Interviewer: The target is an antibiotic biosynthesis monooxygenase from a Hydrogenedentes bacterium: MISVIAKIPLQEGKADEFTEAFKEVAKGVATEEGNFLYSLNFSKKEPDLAVIMERYQDKEALGVHSESDHYKAFGPRIKDLVAGPPEVVIMKEIIVA

The starting antibody Fv is: VH: QVQLQQPGTELVKPGASVKLSCKASGYNFTYYSFHWVKQRPGQGLEWIGHIRLILDLVNYNEKFKRMATLTVDKSSSTAYMQLSSLTSEDSAVYYCARDYPFLSYGMDYWGQGTSVTVSS VL: EIQMTQTTSSLSASLGDRVTISCRASQDISKSLNWYQQKPDGTVKLLIYYTSYLQSGVPSRFSGSGSGTDYSLTISNLEQEDIATYFCQQDKGRPRTFGGGTKLEIK

Structure prediction before any mutation:
């Protein structure tokens, strides 16, 4: 199993619009057999930094996600909401409680 | 500023191999996929394949799978394509291009291309 | 593999004209279609991604539309710098495939 953290800096005041776009892509992600978590998170300290937490069966499942119709539609929809390039970290799950 | 720097020309003999380079600068190299595209003179564009650095995945167009090999050197921010067993049909311009795989914005930056000539 | 067809290989128009370049996919590509401009010197630039989104720095006289199998690029108020070959490219499946190109000339 692998975990992914995607940190997406948003333009000031765009979190609600981003959340609406995320709701749509998340419906598609729910159909992916190899995905086990897809959540949108904001901290109080950084209200304009969207953090997406994800879990996948393996790298192949992450590849399927990135090639999906719902994911390809997501990028263009959020283009004018982001303030800079996303930061993505892919990790091997060592211990899960 | 984003740059994808490719050598201008390569002259190669039939049956030989060539290793084409694409040196990236001005952005975080490891977040992007690299595509390679062939264009024969007066012809259209053919996708050869891509290498997705963050996923450590390589995918090839089946037409090129037996002659093309895609690699990267992260320390020099350079993508490579090796072409083997070249024939005159492989004489073409070869472009590299980047793509951000997680947000699907298309191939947003292209190198100037390397003109490969296969002749005796 | 998904075949992309641009039936018009060459197009001649006057400065200030509105031109439309068509692109057809062999199957539904769910709007995963990009447009590229190749200048005579070989320089390639992305114009439009995901059917209708304009790439940064591209003039607003360029626009894209379509769905399913049928897509188009429109250039309004044609300018001299628009002399180029225009390629559509599907990003729905692998291999990625391009249309054959439409060469635009100013008469």
């Amino acid at each position: 199993m692998i975990s992914v953290i995607a940190k997406i800096p948003l333009q000031e005041g765009k979190a609600d619009e981003f959340t609406e776009a995320f709701k749509e892509v998340a419906k598609g992600v729910a159909t992916e057999e190899g995905n086990f978590l897809y959540s949108l998170n904001f901290s109080k300290k950084e209200p304009d930094l969207a953090v997406i937490m994800e879990r996948y069966q393996d790298k192949e499942a992450l590849g399927v996600h990135s090639e999906s119709d719902h994911y390809k539609a997501f990028g263009p929809r959020i283009k004018d909401l982001v303030a800079g390039p996303p930061e993505v970290v892919i990790m091997k799950e060592i211990i899960v409680a | 500023q984003v740059q994808l720097q490719q050598p201008g020309t390569e002259l190669v003999k039939p049956g030989a191999s060539v290793k084409l380079s694409c040196k990236a600068s001005g952005y975080n190299f490891t977040y992007y996929s690299f595509h390679w595209v062939k264009q024969r003179p007066g012809q259209g564009l053919e996708w050869i394949g891509h290498i997705r650095l963050i996923l450590d995945l390589v995918n090839y167009n089946e037409k090129f799978k037996r002659m093309a090999t895609l690699t990267v050197d992260k320390s020099s921010s350079t993508a490579y394509m090796q072409l083997s067993s070249l024939t005159s049909e492989d004489s073409a311009v070869y472009y590299c291009a980047r793509d951000y795989p997680f947000l699907s914005y298309g191939m947003d930056y292209w190198g100037q291309g390397t003109s490969v000539t296969v002749s005796s | 593999e998904i075949q992309m067809t641009q039936t018009t290989s060459s197009l001649s128009a006057s400065l200030g004209d509105r031109v439309t370049i068509s692109c057809r996919a062999s199957q539904d590509i769910s709007k995963s279609l990009n447009w590229y401009q190749q200048k005579p010197d070989g320089t390639v630039k992305l114009l439009i991604y995901y059917t209708s989104y304009l790439q940064s720095g591209v003039p607003s006289r360029f626009s894209g539309s379509g769905s399913g199998t049928d897509y188009s690029l429109t250039i309004s108020n044609l300018e001299q710098e628009d002399i180029a070959t225009y390629f559509c490219q599907q990003d729905k499946g692998r291999p990625r495939t391009f249309g054959g190109g439409t060469k635009l000339e100013i008469k």

Where do they meet?

Designer: Along the target's helical stretch from K59 to K79, the loop carrying P85 and P86, and the strand from E87 to I90. Numbering is sequential along each chain, and residues not marked heavy or light are the target's. All structures and binding effects here are computed, not measured.

Interviewer: Is binding gained or reduced with heavy L103->F, S104->D and Y105->W?

Designer: Reduced, in the prediction. In the parent, the best design so far, these CDR-H3 residues cover K72, G75, I78, K79 and P86. Added bulk and charge may disturb that fit, but the new placement is too uncertain to tell.

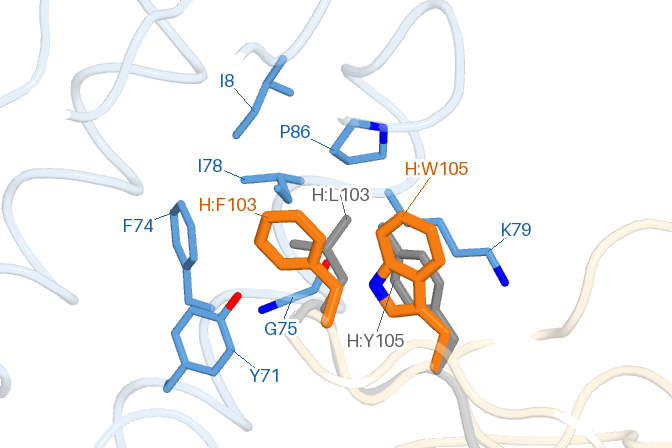
Heavy L103->F and Y105->W near G75, I78 and K79, with old side chains gray, new ones orange and target residues blue. Only one of the repeated predictions is pictured each time, with dashes for its possible hydrogen bonds; the text goes by what most predictions agree on, which may be fewer bonds.

Interviewer: Are heavy Y31->Q and R52->K likely to make the binder stickier?

Designer: Yes, likely stickier. Heavy Q31 still lies against E87 and adds a hydrogen bond to the V88 backbone. Heavy K52 keeps the bond to S66 and adds a salt bridge with E67. Either could help, and both carry forward.

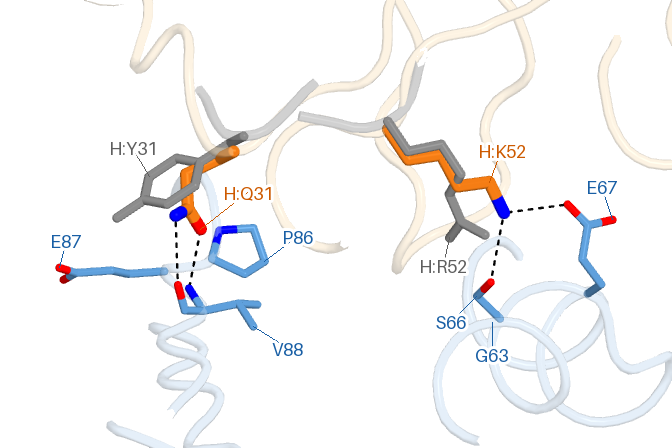
Heavy Y31->Q and R52->K with S66, E67, E87 and V88.

Interviewer: Light S56->R: good idea or bad idea?

Designer: Neither; predicted binding holds steady. The CDR-L2 serine only grazes K79, and arginine finds no lasting partner. The parent stays.

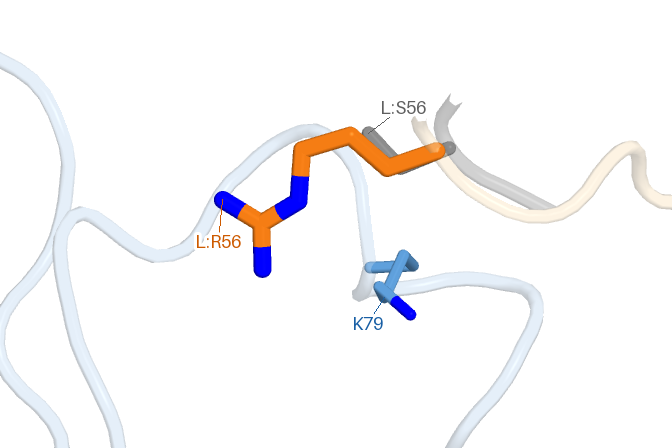
Light S56->R beside K79.

Interviewer: In what direction, if any, would heavy Q31->I and Y100->T with light Y49->R move binding?

Designer: Sharply downward, by prediction, with no reliable placement. These mutations remove side chains that hydrogen-bond to V88, P86 and K79, and arginine near K79 may be repelled.

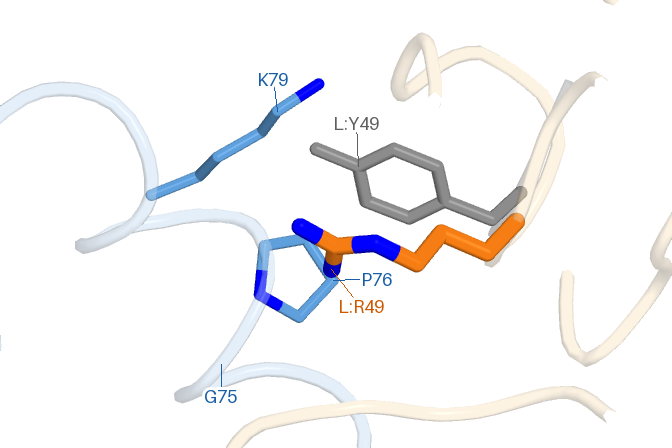
Light Y49->R with G75, P76 and K79.

Interviewer: Is binding gained or reduced with heavy Y100->H and L103->R plus light Y50->E?

Designer: Greatly reduced in the model, which cannot place the binder with confidence. Heavy Y100 and L103 lie against P86, and light Y50 covers A73 and P76. Polar or charged replacements plausibly suit those nonpolar surfaces poorly.

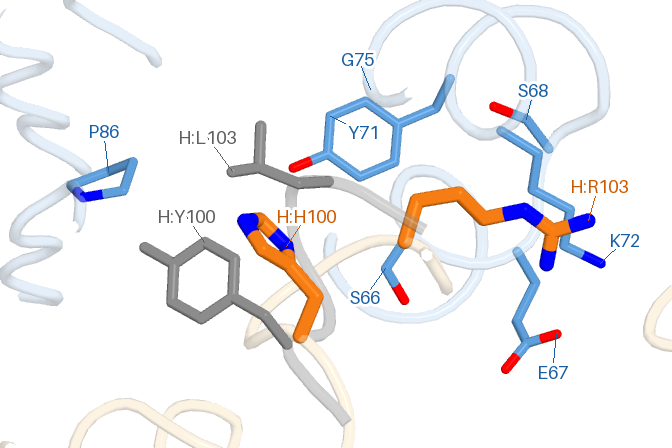
Heavy L103->R and Y100->H, overlaid on the parent's pose, near Y71, G75 and P86.

Interviewer: Would heavy Y105->M with light Y50->N and R96->Q make it stickier?

Designer: No, likely less sticky. Heavy M105 keeps K79 but loses G75, and light N50 keeps only P76, suggesting the rings provide useful coverage. Light Q96 gives up the E67 salt bridge, though light R94 forms one instead.

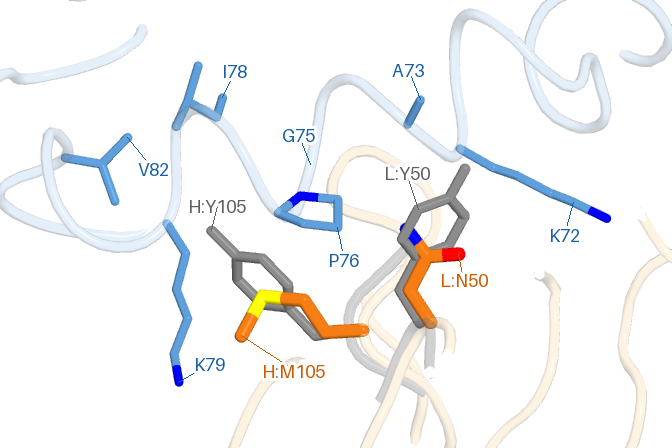
Light Y50->N and heavy Y105->M with K72, G75, P76 and K79.

Interviewer: Are heavy F102->M and light Y53->V a good idea?

Designer: They make little predicted difference, so the parent stays. Methionine, also hydrophobic, keeps the contacts with Y71 and V88 and the backbone bond to Y71. Light V53 trades P76 for K79.

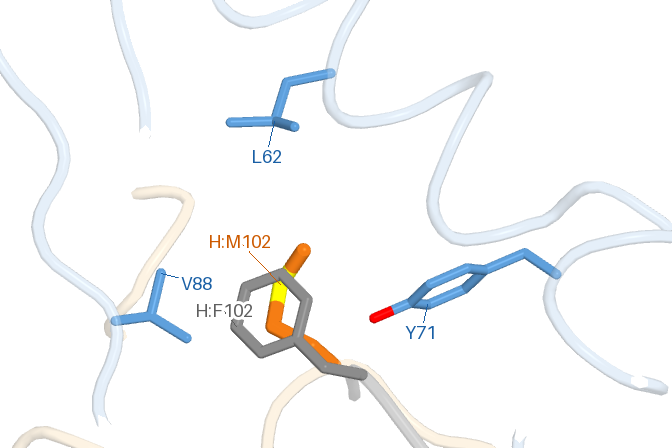
Heavy F102->M with L62, Y71 and V88.

Interviewer: Which way would heavy S104->A and Y105->R with light S30->A and Y49->K move binding?

Designer: Far downward, as computed, and the pose is uncertain. Both tyrosines rest against K79, so positive replacements may repel it, though the alanines could also contribute.

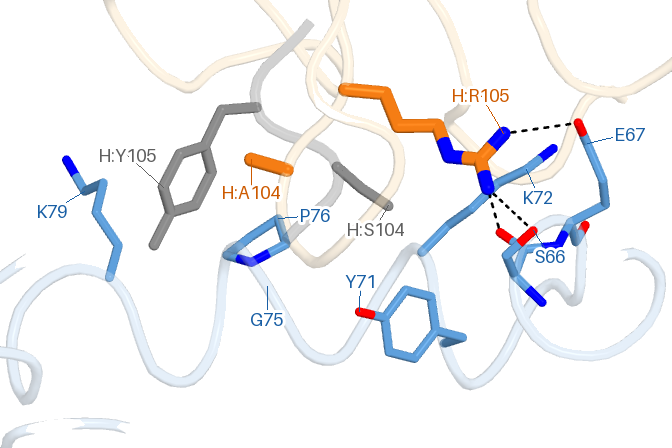
Heavy Y105->R and S104->A near K72, G75 and K79.

Interviewer: Is binding gained or reduced with heavy F102->W and light S30->T?

Designer: Neither; it's predicted to be about the same, and the parent stays. Tryptophan keeps phenylalanine's contacts with Y71 and V88, so the position seems to accept varied hydrophobic shapes. Threonine, like serine, just brushes D69.

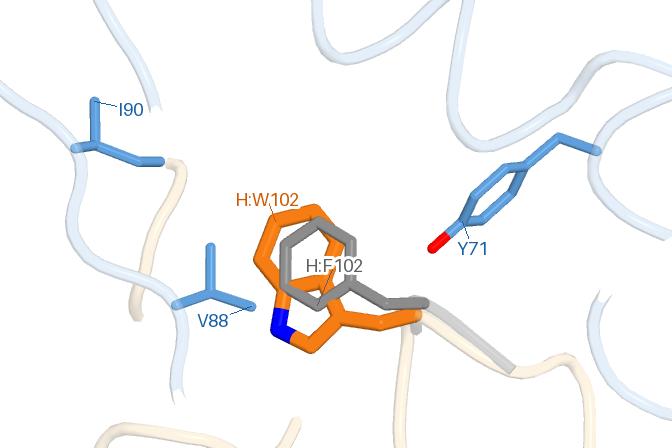
Heavy F102->W with Y71, V88 and I90.

Interviewer: Are heavy I54->L, P101->I, F102->L and L103->F likely to make it stickier?

Designer: Yes, likely stickier, and all carry forward. Heavy L102 adds P86, while heavy F103 trades P86 for Y71 and F74, keeping G75 and I78. That hydrophobic fit may outweigh the losses: heavy L54 leaves I90, heavy I101 has no stable contact, and heavy Q31 loses its V88 bond. Heavy L103->F also appears in the weaker first design, so its companions seem to matter.

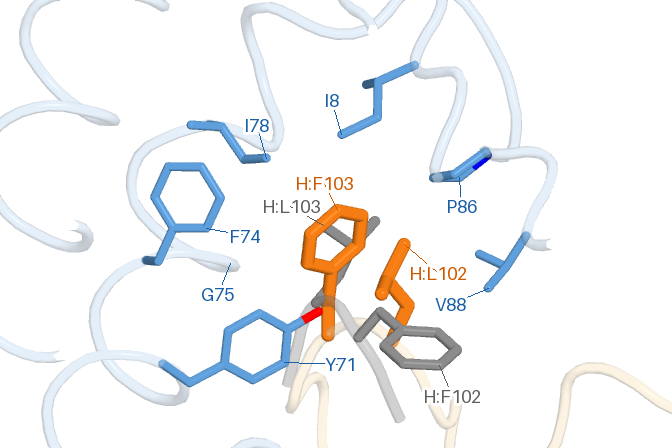
Heavy L103->F and F102->L with Y71, F74, I78, P86 and V88.

Interviewer: Light S30->G, Y49->A, K92->I and R96->Y: good idea or bad?

Designer: Bad, by prediction; binding drops steeply and no dependable pose emerges. The salt bridges from light K92 to D69 and light R96 to E67 become impossible, and the ring over P76 and K79 is gone. Any of these could matter.

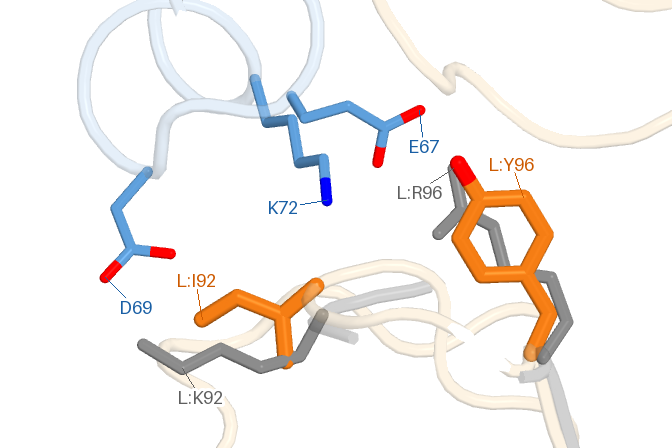
Light K92->I and R96->Y, overlaid on the parent's pose, with E67, D69 and K72.

Interviewer: Where would heavy Y100->V and Y105->F with light Y49->H take binding?

Designer: Downward, in the model. Heavy V100 no longer reaches P86, heavy F105 and light H49 both lose P76, and the latter loses its hydrogen bond to K79. Tyrosine's broad ring and hydroxyl seem useful here.

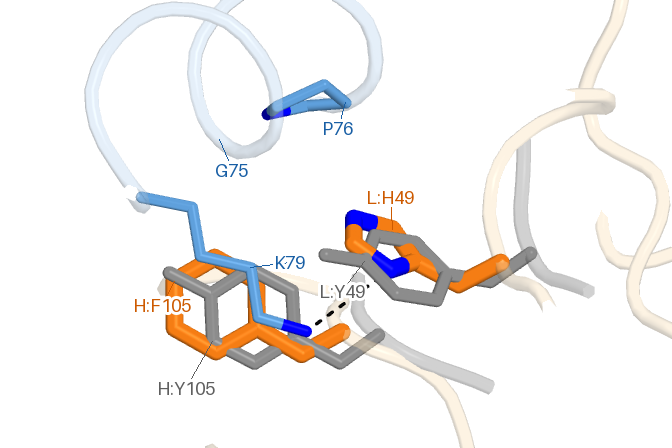
Heavy Y105->F and light Y49->H with G75, P76 and K79.

Interviewer: Is binding gained or reduced with heavy K52->N and L55->I plus light D91->S and R96->W?

Designer: Neither, as predicted, so the parent stays. Heavy N52 and light W96 lose their E67 salt bridges, but light R94 forms one, perhaps compensating, and light S30 bonds to D69. Heavy I55 still touches L62, and light S91 keeps the backbone bond to K72.

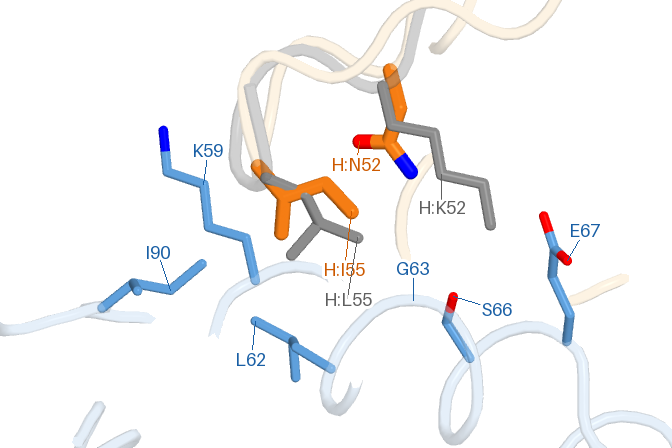
Heavy L55->I and K52->N with L62, S66 and E67.

Interviewer: Would heavy D56->E make it stickier?

Designer: No, likely unchanged. Either acid forms a salt bridge with K59, so the extra length seems immaterial. The parent keeps aspartate.

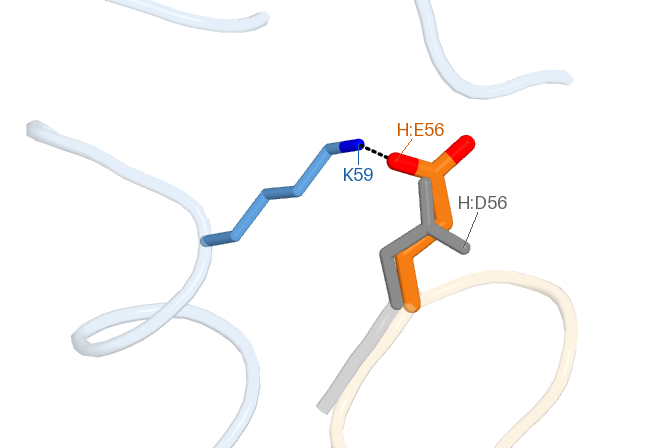
Heavy D56->E beside K59.

Interviewer: And heavy K52->D, good idea or bad?

Designer: Good; predicted affinity rises, and it carries forward. Aspartate drops lysine's bonds to S66 and E67, and heavy D56 loses K59, while light R94 pairs with E67 and light S30 bonds to D69. Those same gains accompany heavy N52 without an improvement, so contacts don't fully explain this.

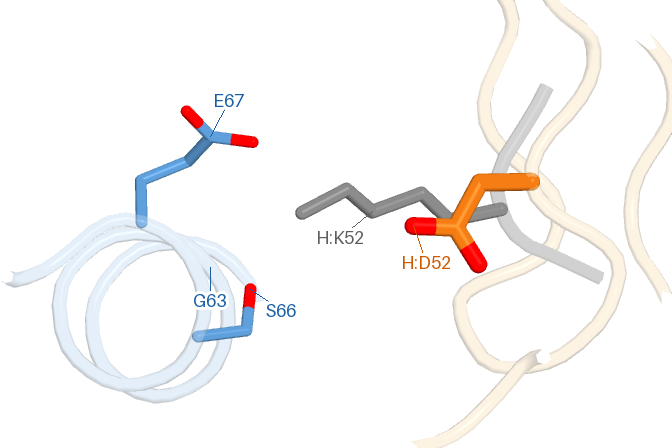
Heavy K52->D with G63, S66 and E67.

Interviewer: In what direction would heavy L57->V and G106->A with light D91->S move binding?

Designer: Upward, by prediction, and all carry forward. Neither heavy position contacts the target steadily, before or after, and light S91 keeps the K72 backbone bond. The effect may be indirect, because CDR-H3 rearranges: heavy F103 leaves Y71 for K79, heavy L102 loses its Y71 bond, and heavy Y105 meets K72 and bonds to the S66 backbone.

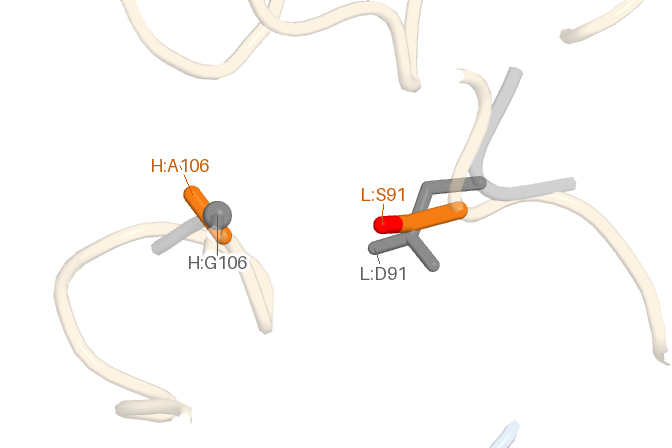
Light D91->S and heavy G106->A, with no target residue close enough to draw.

Interviewer: Is binding gained or reduced with heavy F103->T and light Y49->W, Y53->T and R96->M?

Designer: Reduced, as computed. Light W49 and T53 extend from P76 to K79, but heavy T103 loses K79, light M96 loses E67, and heavy Y105 lets go of S66 and K72. The added contacts apparently don't make up for that.

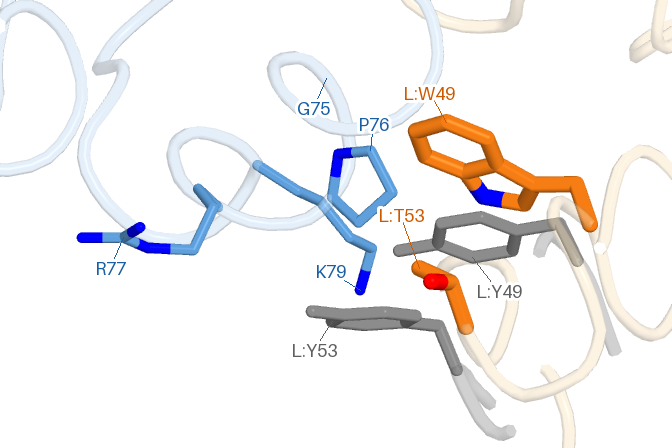
Light Y49->W and Y53->T with G75, P76 and K79.

Interviewer: Are heavy I101->L and S104->W with light S56->Y likely to make it stickier?

Designer: No, likely less sticky. Heavy L101 slackens the contact with Y71. Heavy W104 exchanges P76 and a bond to the K72 backbone for contact with K79, and light Y56 loses the parent's hydrogen bond to K79. Small hydroxyl side chains may fit these spots better.

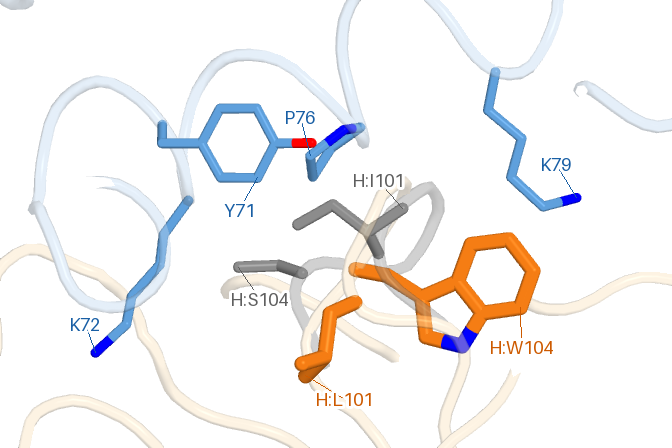
Heavy S104->W and I101->L with Y71, K72, P76 and K79.

Interviewer: Which design comes out best?

Designer: The current parent, with heavy Y31->Q, R52->D, I54->L, L57->V, P101->I, F102->L, L103->F and G106->A, plus light D91->S. It is predicted to bind far better than the start, with a confidently modelled interface: VH: QVQLQQPGTELVKPGASVKLSCKASGYNFTQYSFHWVKQRPGQGLEWIGHIDLLLDVVNYNEKFKRMATLTVDKSSSTAYMQLSSLTSEDSAVYYCARDYILFSYAMDYWGQGTSVTVSS VL: EIQMTQTTSSLSASLGDRVTISCRASQDISKSLNWYQQKPDGTVKLLIYYTSYLQSGVPSRFSGSGSGTDYSLTISNLEQEDIATYFCQQSKGRPRTFGGGTKLEIK

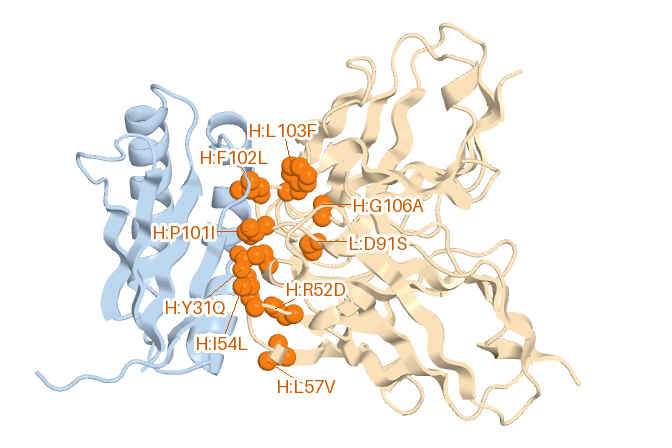
The final complex, target pale blue and binder pale orange, with side chains that differ from the start as orange spheres.

Interviewer: So what does this target want?

Designer: The predictions favor hydrophobic residues at heavy 101 to 103, facing Y71, I78, V82, P86 and the stem of K79, and aliphatic ones at heavy 54 and 55 against V88 and L62. They favor tyrosines at light 49 and 50 over P76 and at heavy 105 against S66 and K72. Around these, heavy Q31 and S104 bond to the target's backbone, and light K92, R94 and R96 pair with D69 and E67, though light R96 can go in one combination without predicted loss. At heavy 52, aspartate is preferred to lysine despite having no steady contact.

The predictions argue against putting charges on the nonpolar patch, replacing tyrosines beside K79 with positive residues, or removing the light chain's salt bridges together. Every design replacing heavy Y100, heavy Y105, light Y49 or light Y50 fares worse, though always with other mutations, so none is shown to be essential on its own.